Student: The target is a DUF4154 domain-containing protein from Burkholderiales: MDPVTPARRRPLLAFALGLLTAGMSHAQTDDAGGEVRIKAEFLYKFTAYVDWPDGALGAIDAPFVIGVQGSEAMLGELSQTLQGRTVQARPVQVRRVRAADADPAVHLLFLAQGETASARRGLLLVSEGASGEASPRAGAIQFLVVGGRVRFDVLLDGAERAGLRMSSRLLSVAHKVHAAAR

The starting nanobody, numbered sequentially, is: QVQLVESGGGLVQAGGSLRLSCAASERNDFISAMGWFRQAPGKEREFVAAITWFRGNTDYADSVKGRFTISRDNNKNTISLQMNSLKPEDTAVYYCAAAYGYLKYPLEEGYDHWGQGTQVTVSS

The two are predicted to dock like this:
Amino acid sequence: MDPVTPARRRPLLAFALGLLTAGMSHAQTDDAGGEVRIKAEFLYKFTAYVDWPDGALGAIDAPFVIGVQGSEAMLGELSQTLQGRTVQARPVQVRRVRAADADPAVHLLFLAQGETASARRGLLLVSEGASGEASPRAGAIQFLVVGGRVRFDVLLDGAERAGLRMSSRLLSVAHKVHAAAR
Amino acid sequence: QVQLVESGGGLVQAGGSLRLSCAASERNDFISAMGWFRQAPGKEREFVAAITWFRGNTDYADSVKGRFTISRDNNKNTISLQMNSLKPEDTAVYYCAAAYGYLKYPLEEGYDHWGQGTQVTVSS
């Protein structure tokens, strides 16, 4: 039975407890709840720094529609974040999007980790991932969490395929901007 | 393009108070943490205080706990540092710093923007 002095030399219990809490994404700490809230606020803010192509938003009073695919936590958080707010000077709606929906009627689609969707003109795809690979399925914006920090990459090929323009302010705060290779 | 501008520095006698403020020259909706650092002549820059939007969490260097209070106004792009019971050891240039997307307070290397600094001098 060792004294308290080698507490740093008895890491097994502390490591096991710390590893279990760090490894359980569904049994999340306050940091994980904060992650979803930060991402929801960023999703709202992105809409002010992106220009949709002419006609893509429909009639002048049509709602701006945000879809959420693969995350009930994000769906709930966005619904609360957007209460009483407008997007692009329009009413805003938040919808669940199922992976089976081949062409959802949304202007921004959040894809939780592991989810994919096809690129479409006038659709801002925002995904989660570990890398900003230049892929048609990665979309135009990709969230990262590095060292407890919510960051995002901008994928200019994805923005261009969607006919979206990204403001210089958005690009200046991005973790990385992936230029078109061509 | 974002510049942070500190104000409120000056000369004060020991035991006195000062309030520093830091404002962004342009709006930046993505700032999620702000802090204060200080550097005395011939010393390394050191952490003083930080605040985040997540739960409004604050943190302080041990040397200033109970004497300094960091606060953030409702627009989240402006912070203040109320410095009470000032000591000669608090004499330094105070820098405001801002960071994006943090769940927790960043280390000094994690701050993306820094102010020019404001001098605080505490005479004995």
């Amino acid at each position: 039975m060792d004294p308290v002095t080698p507490a740093r030399r008895r890491p097994l219990l502390a490591f096991a407890l710390g590893l279990l809490t760090a490894g359980m994404s569904h049994a999340q700490t306050d940091d994980a709840g904060g992650e979803v809230r930060i991402k929801a606020e960023f999703l709202y803010k992105f809409t002010a720094y992106v220009d949709w192509p002419d006609g893509a938003l429909g009639a002048i009073d049509a709602p701006f529609v945000i879809g959420v695919q693969g995350s009930e936590a994000m769906l709930g958080e966005l619904s609360q974040t957007l209460q009483g707010r407008t997007v692009q000077a329009r009413p805003v709606q938040v919808r669940r999007v199922r992976a089976a929906d081949a062409d959802p009627a949304v202007h921004l689609l959040f894809l939780a980790q592991g989810e994919t969707a096809s690129a479409r003109r006038g659709l801002l795809l925002v995904s989660e991932g570990a890398s900003g690979e230049a892929s048609p399925r990665a979309g135009a914006i990709q969230f990262l969490v590095v060292g407890g920090r919510v960051r995002f990459d901008v994928l200019l090929d994805g923005a261009e395929r969607a006919g979206l323009r990204m403001s210089s302010r958005l690009l200046s705060v991005a973790h990385k901007v992936h230029a078109a290779a061509r | 393009q974002v510049q942070l501008v500190e104000s409120g520095g000056g000369l004060v006698q020991a035991g006195g108070s000062l309030r520093l403020s830091c404002a962004a020259s342009e709006r930046n909706d993505f700032i999620s943490a702000m802090g204060w650092f200080r550097q005395a002549p011939g010393k390394e820059r050191e952490f003083v205080a930080a605040i985040t939007w997540f739960r409004g969490n604050t943190d302080y260097a041990d040397s200033v706990k109970g004497r300094f209070t960091i606060s953030r106004d409702n627009n989240k792009n402006t912070i203040s540092l109320q410095m009470n019971s000032l000591k000669p050891e608090d004499t330094a240039v105070y820098y405001c710093a801002a960071a994006y997307g943090y769940l927790k307070y960043p280390l000094e290397e994690g701050y993306d923007h820094w102010g020019q600094g404001t001098q605080v001098t505490v005479s004995s």

Tutor: All structures and binding effects here are computed predictions, not laboratory measurements.

Student: Would you expect the binder changes F30Y and G110L to destabilise the complex?

Tutor: Yes, it is predicted to be less stable. In CDR1, Phe30 nestles among the target's Phe42, Lys45, Phe46, Tyr49, Phe152, Leu170 and Val173, a largely hydrophobic pocket that may disfavor a hydroxyl. In CDR3, Gly110's backbone hydrogen-bonds to target Arg149. The mutant has no reliable pose, and either change could be responsible.

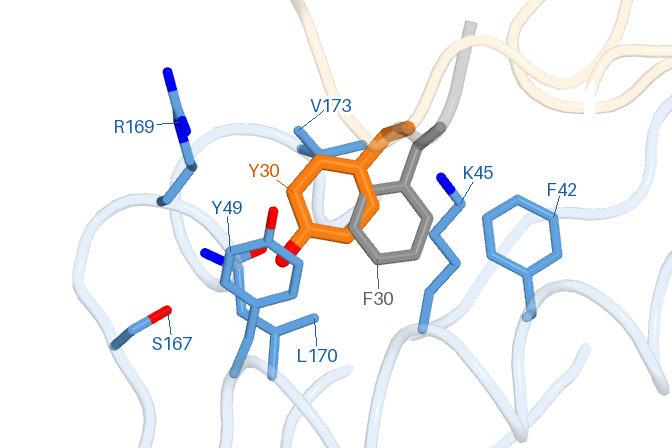
F30Y near target Phe42 and Tyr49, with the old side chain gray, the new one orange and target residues blue. The close-ups each come from a single predicted structure, whose polar contacts are dashed; some don't hold up in repeat predictions, and the text doesn't count them.

Student: How would you categorise F30Y with L103S?

Tutor: Strongly affinity-reducing in the prediction, with no dependable pose. Besides adding that hydroxyl, it removes Leu103, which rests against target Ile38 and Gly148. Small, polar serine probably cannot replace that packing.

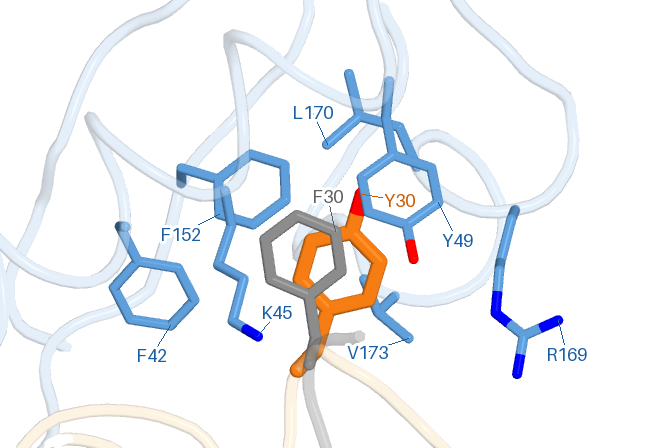
F30Y beside target Phe42, Phe152 and Leu170.

Student: Do R55Y and D112G impair binding?

Tutor: Yes, predicted binding is impaired, and the binder's placement becomes uncertain. Arg55 has no consistent partner in this parent sequence, but Asp112 forms a salt bridge with target Arg149, which glycine cannot make.

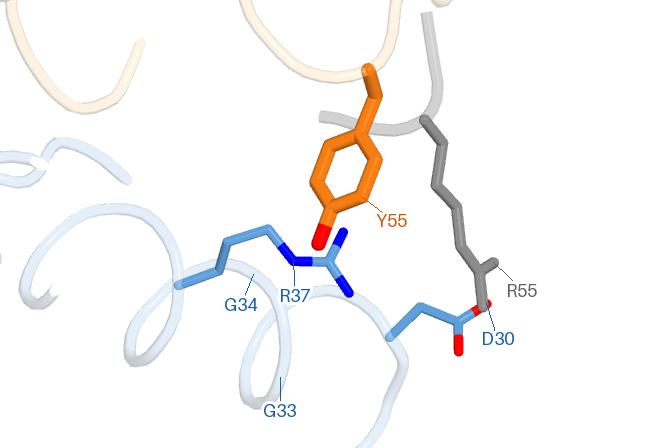
R55Y overlaid on the parent pose, near target Gly34 and Arg37.

Student: Is F30W with F54R a gain, a loss or neutral?

Tutor: Neutral, as modelled, so the parent sequence stays. In a shifted pose, Trp30 keeps Phe30's partners and adds target Arg169, suggesting room for a larger ring. Phe54 only grazes target Arg37, whereas Arg54 pairs with target Glu41 but approaches the target's Arg85, so attraction and repulsion may cancel.

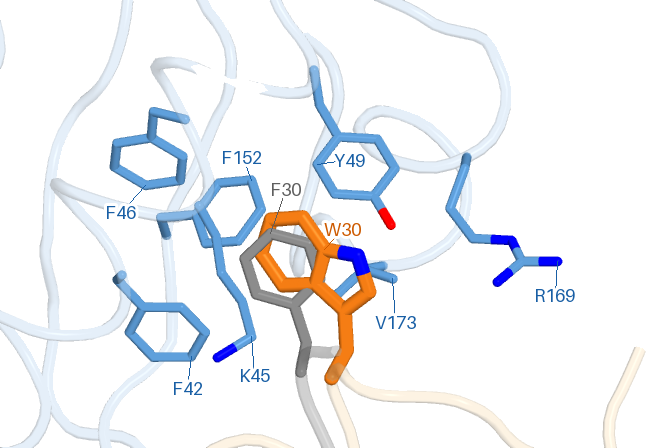
F30W among target Phe42, Phe46, Tyr49 and Arg169.

Student: Should F30V and G101A go into affinity maturation?

Tutor: No; they are predicted to undermine binding, leaving no trustworthy pose. Valine probably underfills Phe30's pocket. Gly101 hydrogen-bonds to target Val150, backbone to backbone, and an added methyl could crowd that approach.

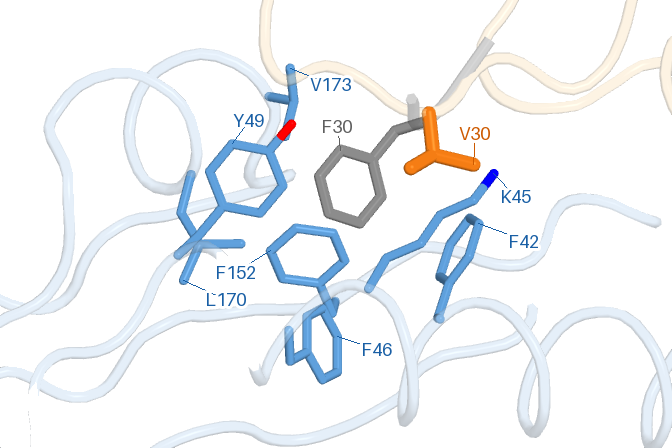
F30V overlaid on the parent pose, among target Phe42, Phe46 and Phe152.

Student: Would you expect Y100F and Y102G to destabilise the complex?

Tutor: No, it is predicted to be far more stable, and this becomes the parent sequence. Previously, Tyr100 lies against target Val173 and Tyr102 against target Arg149. Now Phe100 packs against target Arg151 and hydrogen-bonds to it through the backbone, while Gly102 makes only glancing contact. The binder shifts, bringing CDR2's Phe54 onto target Tyr44, Lys45 and Thr81. Shedding bulk may permit this fit, though neither change is isolated.

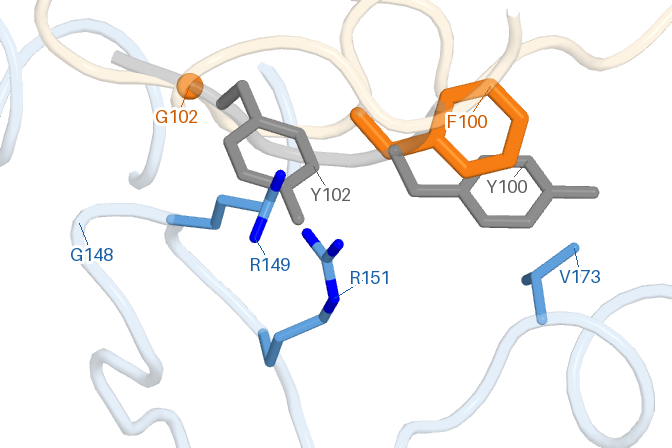
Y100F and Y102G near target Arg149, Arg151 and Val173.

Student: Which category fits N28D with G102Y?

Tutor: Sharply affinity-reducing, by prediction. Asn28 only brushes target Val173, while Asp28 forms a salt bridge with target Arg169. Tyr102 packs against target Ile38, and Lys104 pairs with target Asp31. Yet the pose moves, and Tyr111 loses its backbone hydrogen bond to target Arg149. The restored ring may displace CDR3, outweighing the new salt bridges.

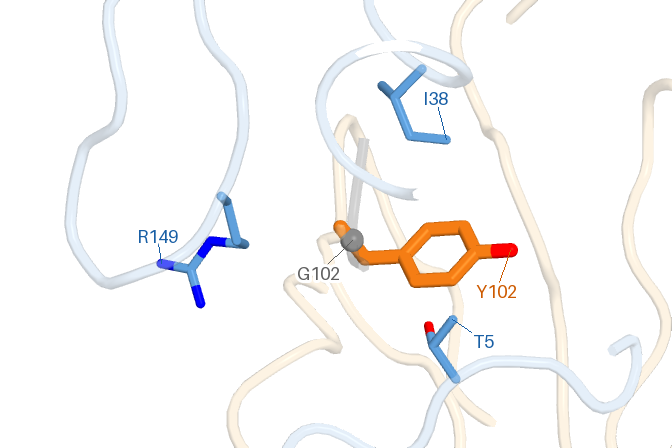
G102Y near target Ile38 and Arg149, with the parent overlaid on the new pose.

Student: Does F30T with G102Y impair binding?

Tutor: Yes, modelled binding suffers badly, and no clear pose emerges. Threonine probably cannot cover the hydrophobic surface that Phe30 does, and tyrosine again adds bulk where Gly102 skims target Ile38, Gly148 and Arg149.

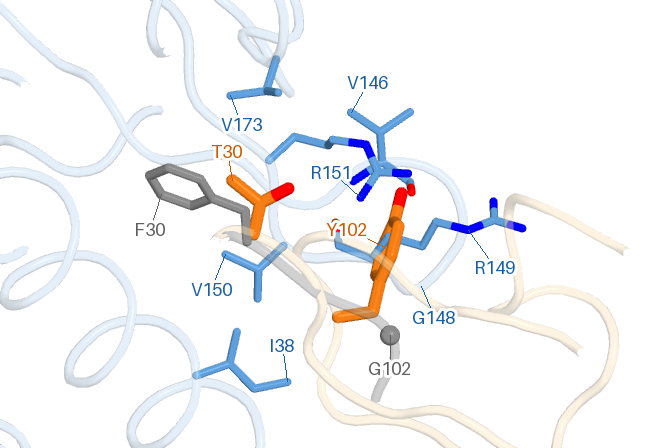
F30T and G102Y overlaid on the parent pose, near target Ile38, Arg149 and Val173.

Student: How would you label K104F with Y111E?

Tutor: A predicted loss. Neither Lys104 nor Phe104 holds a steady contact here. Glu111 loses Tyr111's backbone bond to target Arg149. As the pose shifts, binder Glu109's backbone bond to that arginine also goes, as does Asp112's salt bridge with target Arg151. Adding an acid near arginines evidently guarantees no pairing.

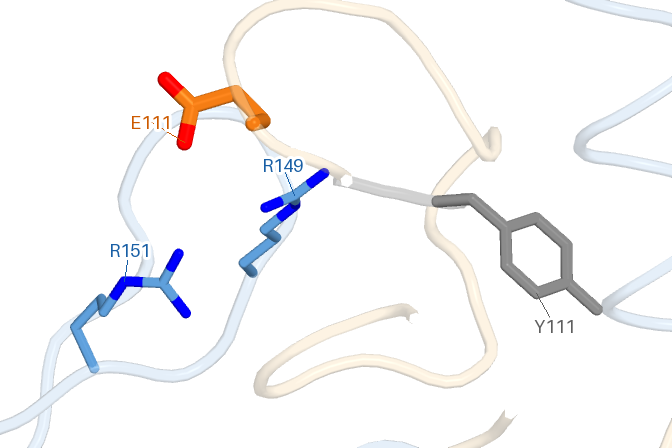
Y111E beside target Arg149 and Arg151, with the parent overlaid on the new pose.

Student: Should F54N and G101P be carried forward?

Tutor: No; computed binding is far worse, without a reliable pose. Asparagine gives up the ring lying against target Glu41, Tyr44, Lys45, Thr81 and Arg85. Proline restricts the backbone and lacks an amide hydrogen, plausibly disrupting Gly101's bond to target Val150.

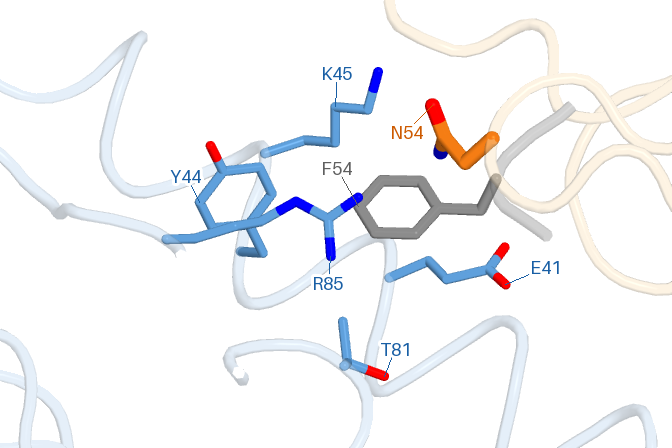
F54N overlaid on the parent pose, near target Tyr44, Lys45 and Thr81.

Student: Would F30Y with F100E destabilise the complex?

Tutor: Yes, severe destabilisation is predicted, and the placement is unresolved. The hydroxyl again may suit Phe30's pocket poorly. Glutamate could in principle attract target Arg151, but it sacrifices Phe100's ring packing against that residue.

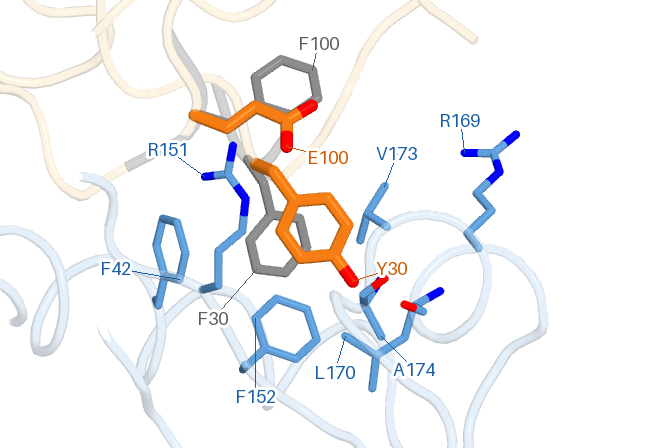
F30Y and F100E overlaid on the parent pose, near target Phe42, Arg151 and Phe152.

Student: How would you categorise R27Y with S32N?

Tutor: Affinity-enhancing in the prediction, making this the parent sequence. Neither original residue contacts the target consistently. After a shift in pose, Tyr27 brushes target Arg169 and Asn32 rests on target Ile38. The added packing may help, as may removing a positive charge near that arginine.

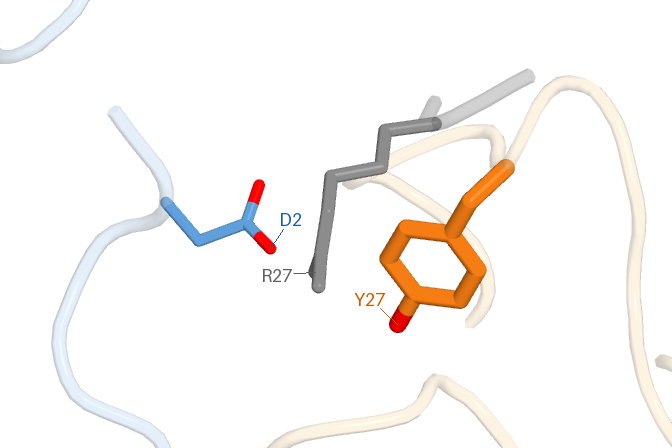
R27Y shown with target Asp2.

Student: Do F30R and K104N impair binding?

Tutor: Yes, predicted binding drops steeply, with no convincing pose. Arginine would put a charge into Phe30's greasy pocket, and neutral asparagine cannot keep the salt bridge that Lys104 now makes with target Asp31.

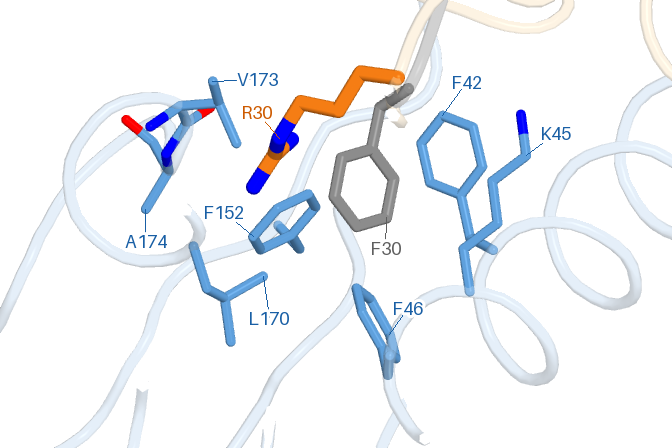
F30R overlaid on the parent pose, among target Phe42, Phe46 and Leu170.

Student: Gain, loss or neutral for F54V with G101N?

Tutor: A large computed loss, with uncertain placement. Valine is hydrophobic but probably too small to span Phe54's patch, and asparagine may hinder Gly101's close backbone approach to target Val150.

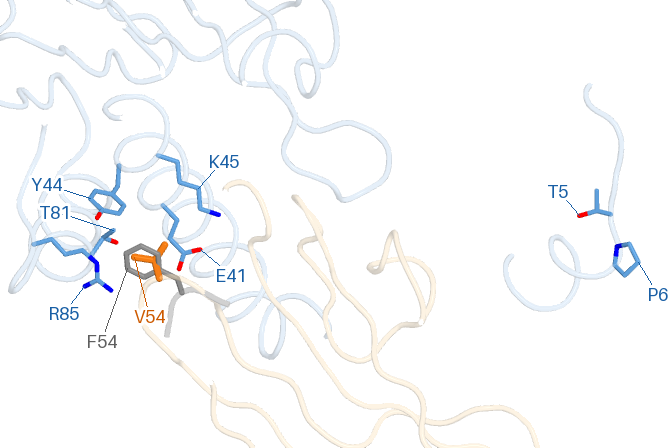
F54V near target Glu41, Tyr44 and Arg85.

Student: Should N28H and L103M go into affinity maturation?

Tutor: Yes; they are predicted to boost binding, and both join the parent sequence. His28 packs against target Val173, which Asn28 hardly reaches. Met103 keeps leucine's contacts with target Glu35 and Gly148 and adds Gly34 and Ile38. Both side chains plausibly fill more space along the interface.

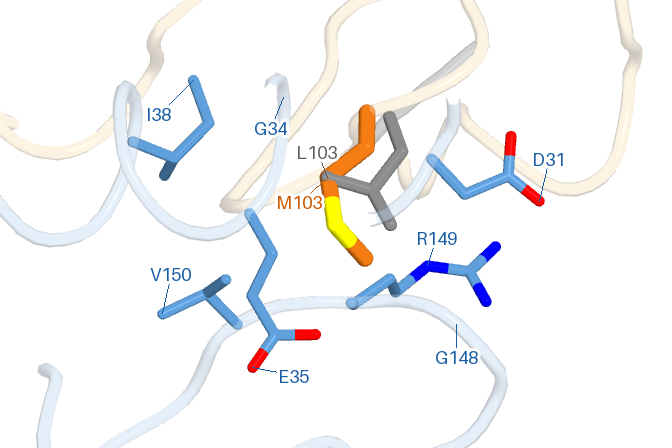
L103M among target Gly34, Glu35, Ile38 and Gly148.

Student: Would you expect F54S and G102A to destabilise the complex?

Tutor: Yes, modelled stability falls. Ser54 hydrogen-bonds to target Glu41 but abandons the ring's other partners, while Ala102 touches as lightly as glycine. The binder also loses Arg55's salt bridge to target Glu41, Met103's packing against target Gly34 and Tyr111's bond to target Arg149. A polar contact seems a poor exchange for broad packing.

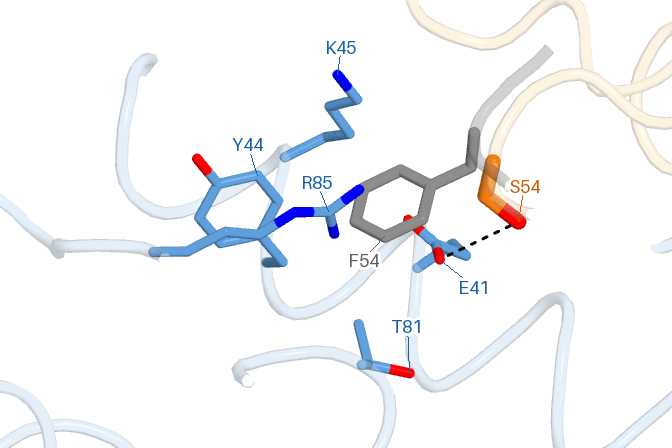
F54S beside target Glu41, Tyr44 and Lys45.

Student: Which category fits Y27R with F30M?

Tutor: Strongly affinity-reducing, as computed. Arg27 makes a backbone hydrogen bond to target Arg169, which Tyr27 only grazes, and binder Ile31 gains one to target Lys45. However, Met30, while retaining most pocket contacts, misses target Leu170, and Phe100 stops packing against target Phe42 and Arg151. A rigid ring may support the neighbouring packing better than a flexible chain.

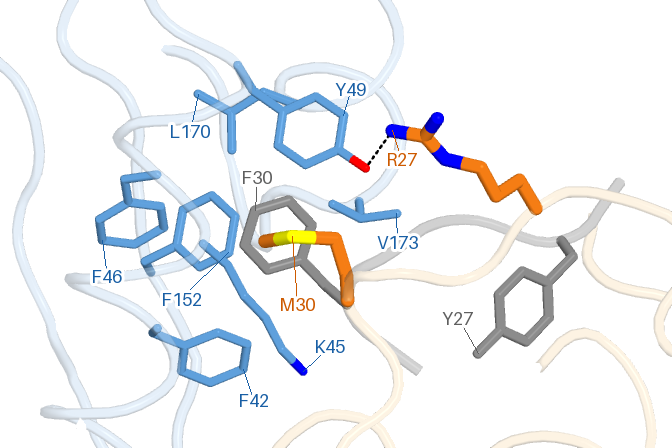
F30M and Y27R, with target Phe42, Phe152 and Leu170.

Student: Do W53L and K104R impair binding?

Tutor: No, predicted binding improves, and both are kept. Neither Trp53 nor Leu53 has a steady target contact, and Arg104 preserves lysine's packing and salt bridge with target Asp31. Binder Met103 now also reaches that aspartate, but the contacts do not clearly explain the gain.

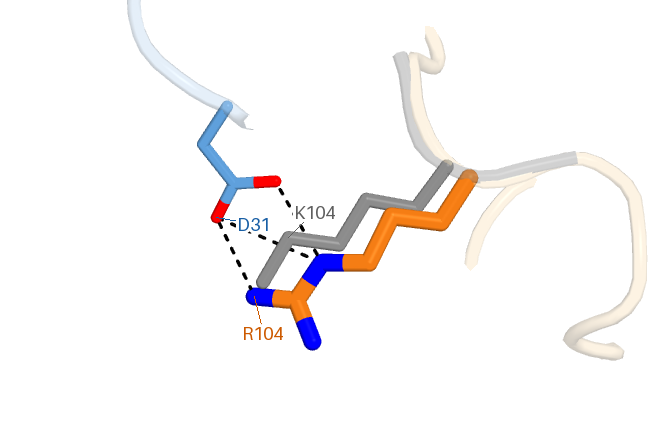
K104R beside target Asp31.

Student: Which design is best overall?

Tutor: That last mutant, which has a confidently modelled interface and far better predicted binding than the start. It carries R27Y, N28H, S32N, W53L, Y100F, Y102G, L103M and K104R: QVQLVESGGGLVQAGGSLRLSCAASEYHDFINAMGWFRQAPGKEREFVAAITLFRGNTDYADSVKGRFTISRDNNKNTISLQMNSLKPEDTAVYYCAAAFGGMRYPLEEGYDHWGQGTQVTVSS

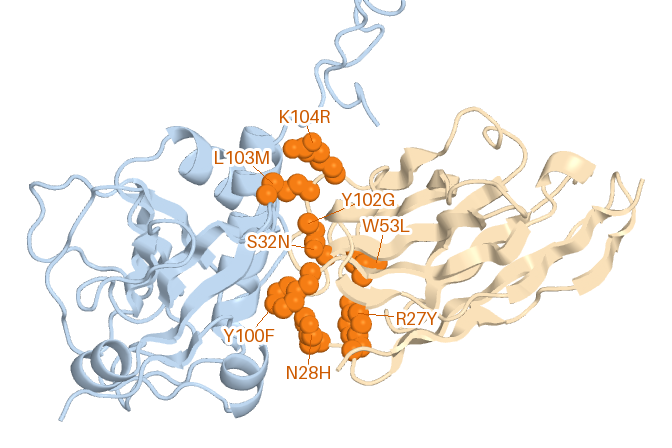
The final complex, with the target pale blue, the binder pale orange and side chains that differ from the start as orange spheres.

Student: What does this target want from a binder?

Tutor: The changes come in pairs, so individual preferences are inferences. The predictions favor phenylalanine at binder position 30, in the pocket around target Phe42, Phe46 and Phe152, with tryptophan apparently tolerated. In the final pose, they also favor Phe54 against target Tyr44 and Lys45, and Phe100 against target Arg151.

In CDR3, they favor glycines at 101 and 102, with the former bonded to target Val150, and a backbone at 109 and 111 that reaches target Arg149. Charges need well-placed partners: Asp112 with target Arg149 and Arg151, Arg55 with target Glu41 and Glu77, and Arg104 with target Asp31. The binder's His28 and Met103 extend the packing.

They disfavor tyrosine or non-aromatic residues at binder position 30, small residues at 54, added bulk at 101 or 102, and new charges gained at the expense of packing or backbone hydrogen bonds.